The surface that the binder covered on this cupin 2 conserved barrel domain protein, from the Terrabacteria group, brought together a strand and loops near the start of the chain with the helices and short strand near its end. It offered aromatic and aliphatic side chains, acidic groups and exposed backbone to a 63-residue minibinder that met it with two helices.

Target sequence: MAAVERFVIGDAKVWFQRLDQQVHLADVLDKGSGAQMSVGFGRYGKGERNPWKVTYDEALIITKGEFTVDGPDGPVTAHAGEVIYLRANTEVLYQAGEDTELVYVTYPHWLDATEKSAEADRLTEFHPA

Starting binder sequence: GKEERKERNRKEVKKLLPLAAEYAKAVIKAIEEGLSPSIVETLASFLRIPIRHALRLIKEILQ

Backbone model:
Amino acid sequence: MAAVERFVIGDAKVWFQRLDQQVHLADVLDKGSGAQMSVGFGRYGKGERNPWKVTYDEALIITKGEFTVDGPDGPVTAHAGEVIYLRANTEVLYQAGEDTELVYVTYPHWLDATEKSAEADRLTEFHPA
Amino acid sequence: GKEERKERNRKEVKKLLPLAAEYAKAVIKAIEEGLSPSIVETLASFLRIPIRHALRLIKEILQ
């Protein structure tokens, strides 16, 4: 395991799709990597929506497009080069105003935290794509 | 009623078990392709949930 690693979206070998939507996620780091955080890539088609509840803190780094997180304090919108931060235990609606690419970084590991929470069954919304 | 609930549960099980099968196939493919243990563990995490959910609903159908 290298002490310093570089990832590009092409390094993501396994993608997960939400339902039949143009919403795709791929981890490049998670619990099995020995990392303390999850890191992955996301792709949303224009107009796609994903209601979710984070059980972890999440930074979303927008690399392309227009992405909105609508939470208890109203919508927060970011474009390429901007970051949205979500605090744990927040119910949100992820929305893409345009075709969007992003990086997500979570602490703790998003999948482990979700599986151990009341939100675990939400993982059935995803399938391998 | 009780029979309506059982029928809803049967429909949900019919969705969950094929989903578990998709993840099982993905695990096998990842192992065969020599993908990292972390990828296999991620797929295993996604596999466990529809199985547990389906087993819970099956118990309710049998009540």

All structures and changes in binding described here came from a computational model, and none was observed in an experiment. Each candidate was made from the best design so far, called the reference, and compared with it. Replacements were always in the binder.

The first candidate carried I39D, in the second helix, where isoleucine had rested against the target's V14. The replacement was predicted to weaken binding severely, and the model could not place the binder reliably. A carboxylate beside a valine would probably lose water without finding a polar partner.

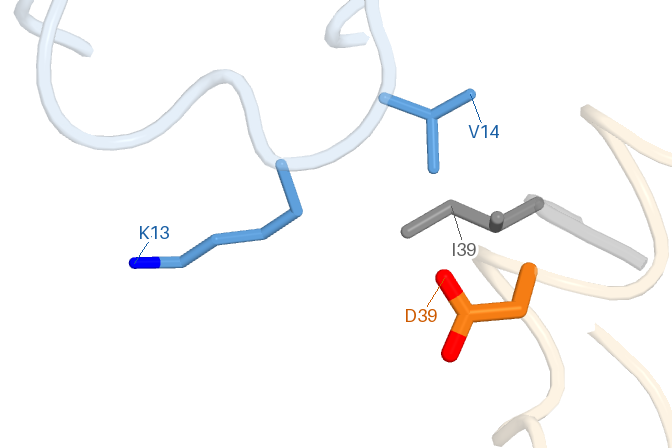
I39D laid onto the reference pose near target K13 and V14, with the old side chain gray, the new one orange and target residues blue. Here and below, any dashes link polar atoms that lie close in one sampled model; only those that persist from model to model count as bonds in the text.

One helical turn along, L43A shortened a leucine that lay against the target's V14 and F16. Predicted binding became far weaker, with no dependable pose. A methyl group was presumably too small to cover these two nonpolar residues.

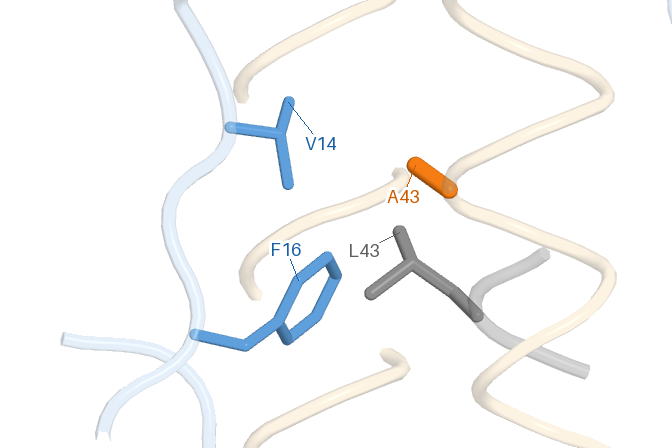
L43A with target residues V14 and F16.

E41F put an aromatic ring in place of a second-helix glutamate that only grazed the target's G32. It was predicted to weaken binding greatly, and the binder's position became uncertain. So slight an original contact did not explain the loss, although the ring may have been too bulky for this edge of the site.

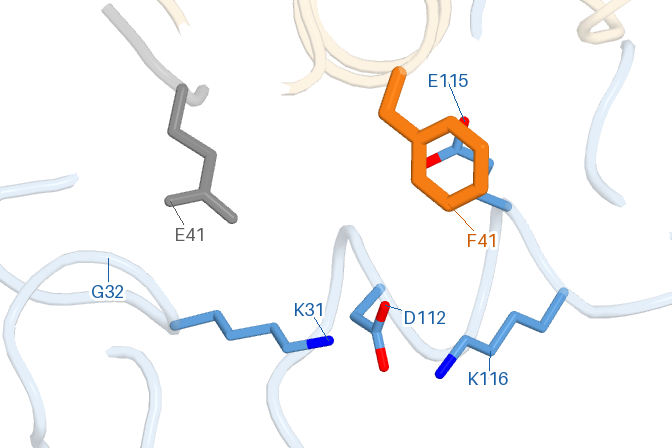
E41F superimposed on the reference pose, near target K31, G32, D112, E115 and K116.

Farther down the same helix, H53R replaced a histidine that leaned on the target's D121. This was predicted to strengthen binding, and the candidate became the reference. Arginine kept the packing, formed a salt bridge with D121 and made a hydrogen bond to the target's T124, while the binder's F46 lost touch with target F126. The longer, reliably positive side chain seemed better suited to an acidic partner with a hydroxyl nearby.

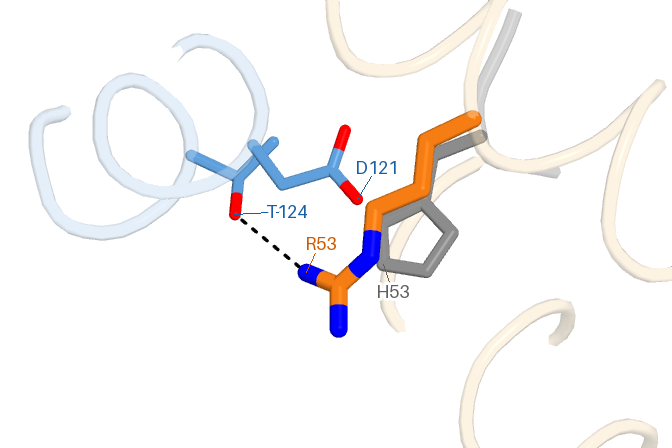
H53R with target residues D121 and T124.

In the first helix, L19Q exchanged a leucine that packed against the target's T124 and H127. The model predicted much weaker binding. Glutamine still touched T124 and made hydrogen bonds to the backbone of T124 and F126, but no longer packed against H127. Bonds that water could also supply were apparently poor compensation for the leucine's nonpolar surface.

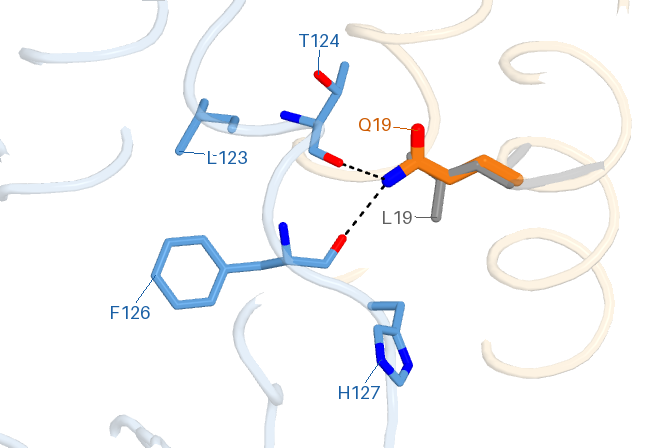
L19Q with target residues L123, T124, F126 and H127.

L16H altered a neighboring leucine whose only target partner was T124. Binding was predicted to weaken. Histidine kept that contact, and the binder's I49 also reached T124, so the contacts gave no clear explanation. A flat, polar ring may have fitted the threonine less well than leucine had.

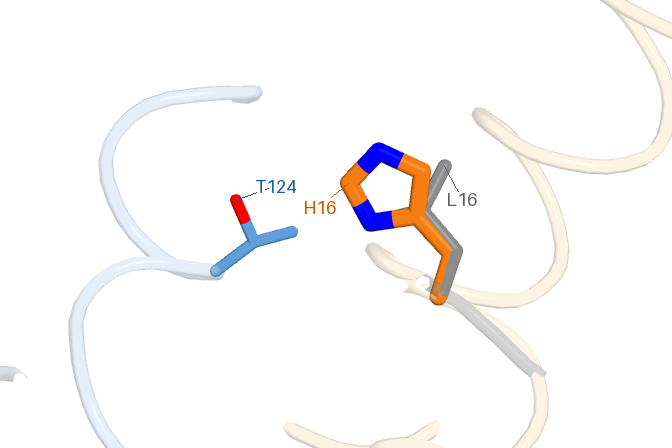
L16H beside target T124.

With L43Y, the leucine over the target's V14 and F16 gave way to a larger aromatic residue. The prediction was for weaker binding. Tyrosine touched both residues, but the binder's I39 lost a contact it had made with target K13 in the reference. Together with the alanine result, this suggested a space that suited leucine, with the ring perhaps displacing its neighbors.

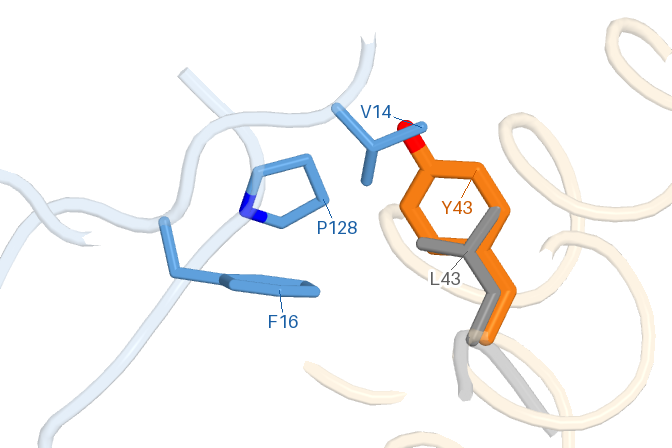
L43Y with target residues V14, F16 and P128.

L35I, in the loop between the binder's helices, changed a leucine that brushed the target's K13 and V14. Despite the similar chemistry, it was predicted to weaken binding sharply, and no trustworthy pose emerged. Such light contacts did not account for this. Branching closer to the backbone may have disturbed the shape of the loop.

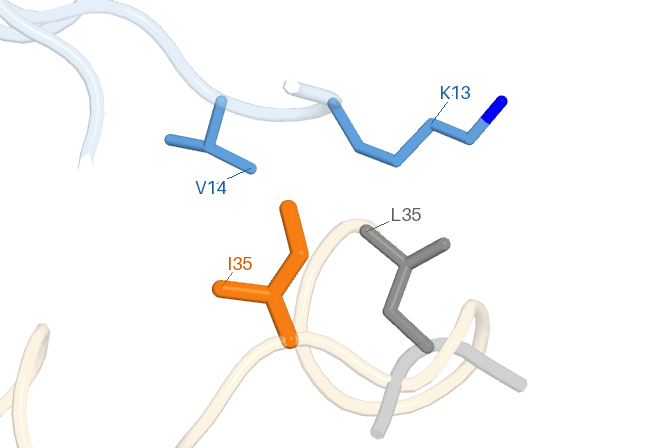
L35I overlaid on the reference pose, near target K13 and V14.

R53Q replaced the arginine that paired with the target's D121 and hydrogen-bonded to T124. A large loss of binding was predicted, and the model settled on no clear arrangement of the complex. Glutamine was polar but shorter and uncharged, which supported the inference that reach and positive charge had given arginine its advantage over histidine.

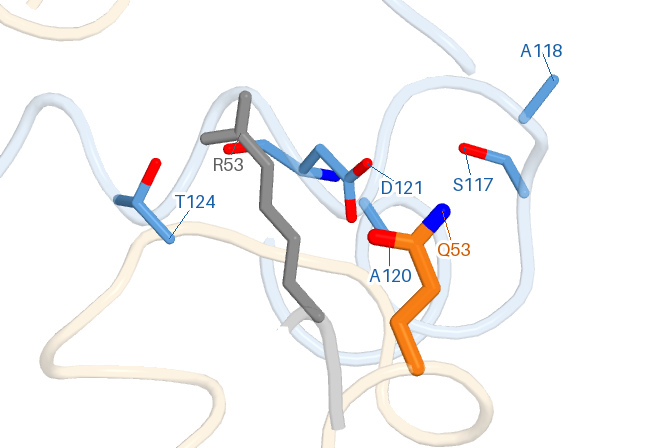
R53Q placed on the reference pose, near target S117, A118, A120, D121 and T124.

L19A cut back the leucine lying against the target's T124 and H127. This candidate was predicted to bind far more weakly and could not be positioned with confidence. Since alanine and glutamine both fell short, the position appeared to need size and nonpolar character together.

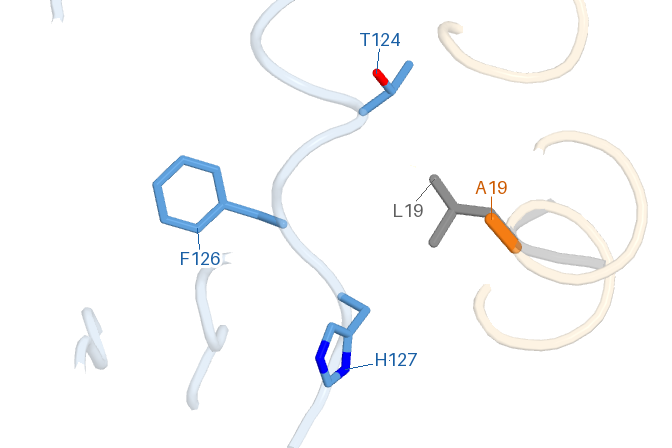
L19A with target residues T124, F126 and H127.

P50V changed a proline within the second helix that sat against the target's T124. It was predicted to strengthen binding greatly, and the candidate became the reference, carrying H53R with it. Valine itself made only glancing contact with T124. Elsewhere, the binder's S38 gained a hydrogen bond to the backbone of target S33, while binder I39, S45 and I49 lost contact with target K13, L111 and A120, respectively. These shifts did not readily explain so large a gain. Proline lacks the amide hydrogen that helices use for bonding, so its removal may have steadied the helix or changed how it lay on the target.

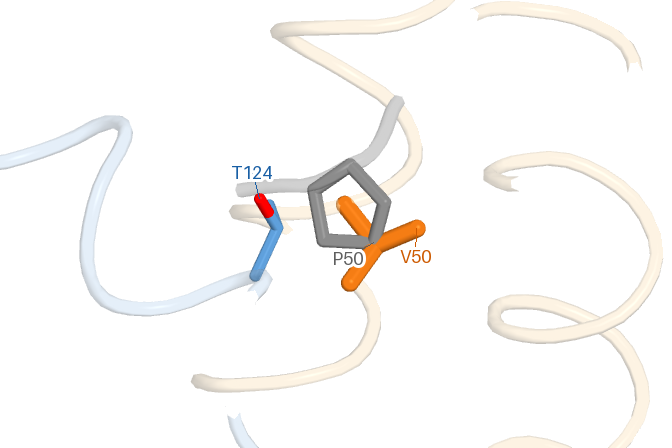
P50V beside target T124.

L19K placed a long, charged residue where leucine met the target's T124 and H127. The replacement was predicted to weaken binding. Lysine formed a hydrogen bond to the backbone of T124 but packed against neither residue. As with glutamine, a polar bond seemed unable to substitute for the leucine's close fit.

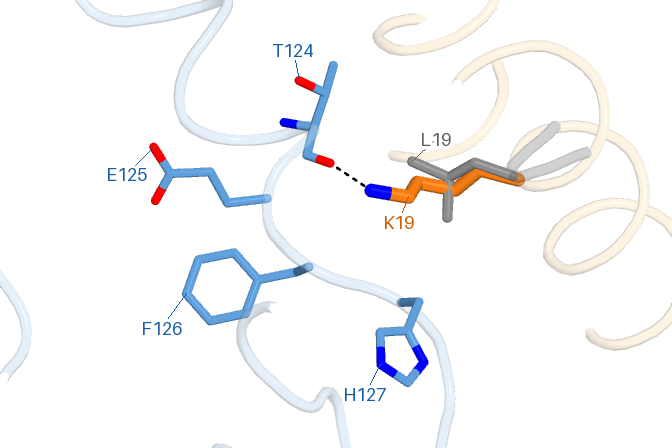
L19K with target residues T124, E125, F126 and H127.

E41V returned to the glutamate that skimmed the target's G32. Predicted binding was essentially unchanged, and the replacement was not kept. Valine made fuller contact with G32 to no evident benefit. The negative charge thus looked dispensable, which made bulk the likelier problem with phenylalanine, although that had been tested on an earlier reference.

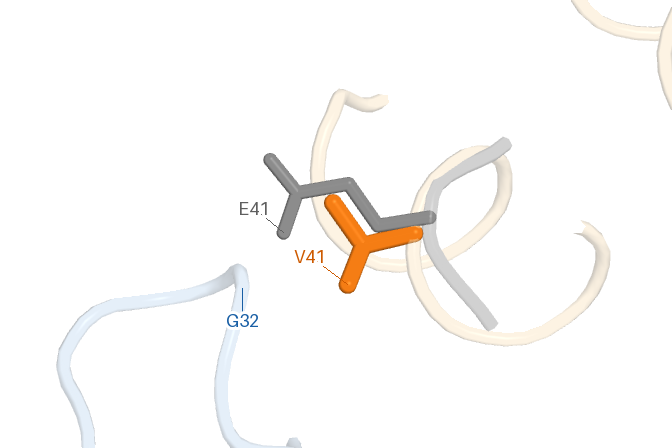
E41V beside target G32.

In the first helix, E22D shortened a glutamate that rested on the target's P128. The model predicted no appreciable change in binding, so the reference stood. Aspartate preserved both the charge and the contact with P128, suggesting that the extra methylene contributed little.

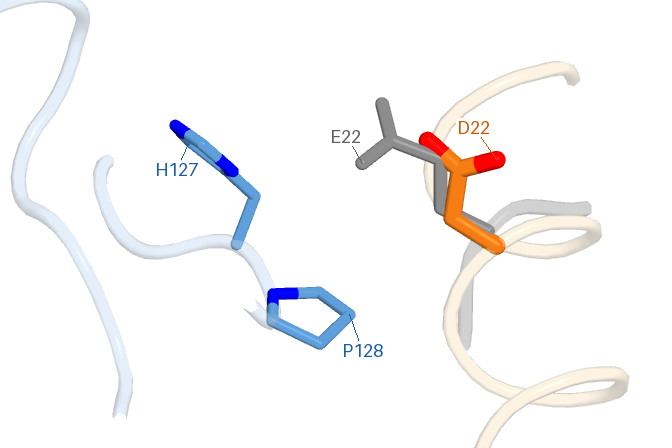
E22D with target residues H127 and P128.

L43A was tried again, now alongside H53R and P50V, removing the leucine that still covered the target's V14 and F16. Once more it was predicted to weaken binding greatly. Alanine held no consistent contact with the target. The binder's S38 left target G32 and exchanged its backbone hydrogen bond from S33 to D30, while binder E41 and F46 picked up contacts with target G32 and F126. The helix apparently resettled without making up for the missing leucine.

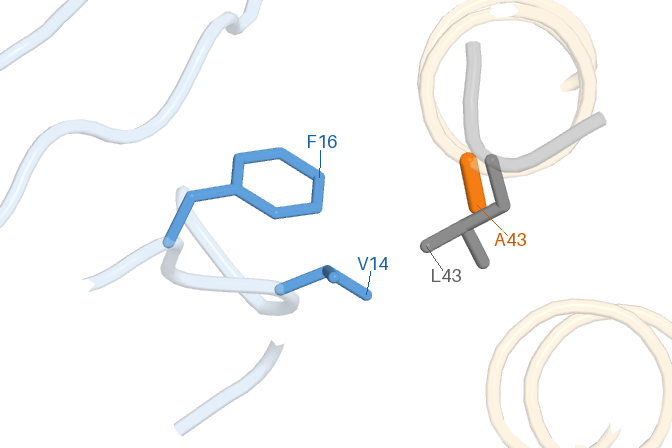
L43A, in the design carrying H53R and P50V, with target V14 and F16.

T42Y enlarged a second-helix threonine that touched the target's F16. Weaker binding was predicted. Tyrosine kept F16, reached target D27 and L111, and made a hydrogen bond to D27, but the binder's S38 lost both its packing and its hydrogen bond with target S33. The ring may have won its own contacts by prying the adjacent turn of helix away.

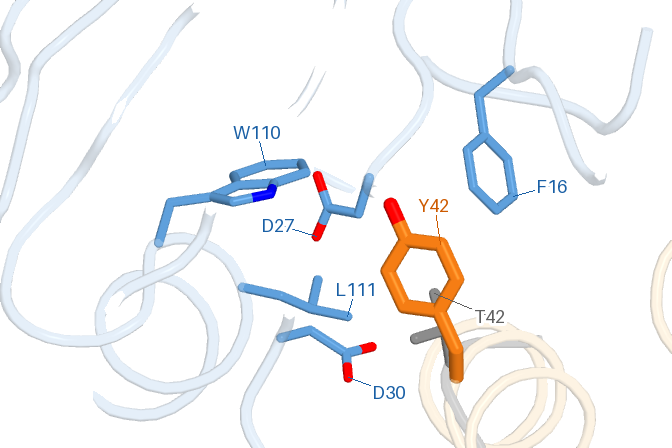
T42Y with target residues F16, D27, D30, W110 and L111.

Y23F removed the hydroxyl from a first-helix tyrosine that packed against the target's F16, H127 and P128 and hydrogen-bonded to the backbone of F126. It was predicted to leave binding about the same, and tyrosine was retained. Phenylalanine kept the packing and touched F126 without the hydrogen bond, while binder I39 and R52 gained packing against target K13 and E115. The ring, more than the hydroxyl, seemed to do the work here.

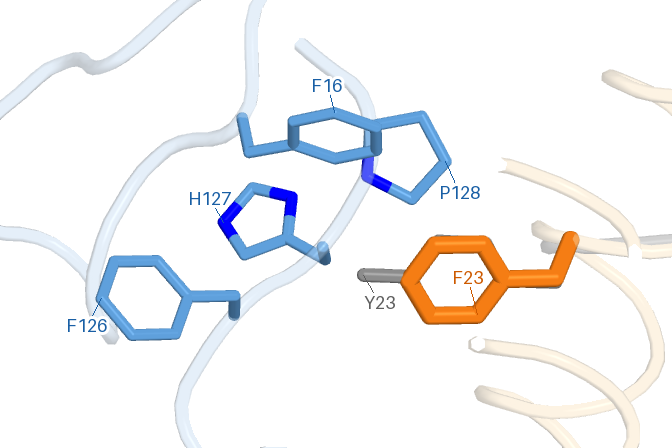
Y23F with target residues F16, F126, H127 and P128.

F46I replaced the second-helix phenylalanine nestled among the target's F16, W110, L111 and L123. This was predicted to weaken binding. Isoleucine reached only F16 and L111. Binder I39, T42 and I49 gained contacts with target K13, L111 and A120, but binder S38 lost its packing against S33 and R52 lost its salt bridge with E115. A smaller, branched side chain probably could not span the pocket as the ring had.

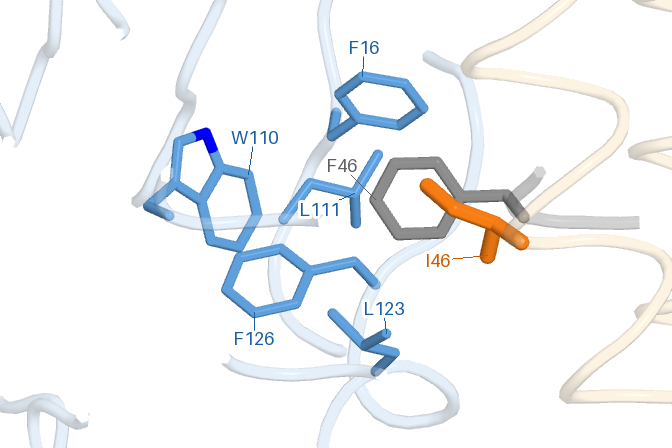
F46I with target residues F16, W110, L111, L123 and F126.

The best design overall carried H53R and P50V. It was predicted to bind far more strongly than the starting design, and its interface was modelled with confidence.

Final binder sequence: GKEERKERNRKEVKKLLPLAAEYAKAVIKAIEEGLSPSIVETLASFLRIVIRRALRLIKEILQ

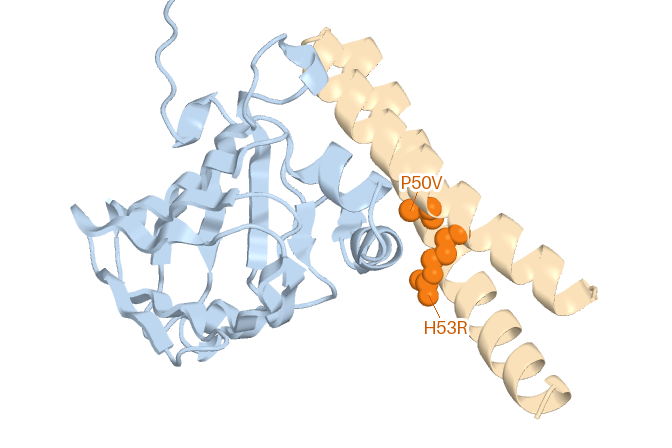
The whole final complex, with the target pale blue, the binder pale orange and the side chains that differ from the start as orange spheres.

Taken together, the predictions favored a closely fitted nonpolar core. On the binder's second helix, this meant isoleucine at 39 against target V14, leucine at 43 over V14 and F16, and phenylalanine at 46 among F16, W110, L111 and L123. On the first helix, they favored leucines at 16 and 19 by target T124, the latter also reaching H127, and an aromatic ring at 23, with or without a hydroxyl. The connecting loop did better with leucine than isoleucine at 35.

Beside this core, the predictions favored arginine at binder position 53, facing target D121 and T124. Binder R48 and R52 paired with target E115, and R56 with D121, though none of these was varied. Valine was strongly preferred to proline at 50, possibly for the sake of the helix. Position 22 accepted either acidic residue, and 41 accepted glutamate or valine.

The changes to avoid, by these predictions, were polar or charged residues at 16, 19 and 39, smaller side chains at 19, 43 and 46, loss of the arginine at 53, and the large rings tried at 41, 42 and 43. An added hydrogen bond was favored where it accompanied a salt bridge and preserved the residue's packing, but not where it came at the expense of the existing fit.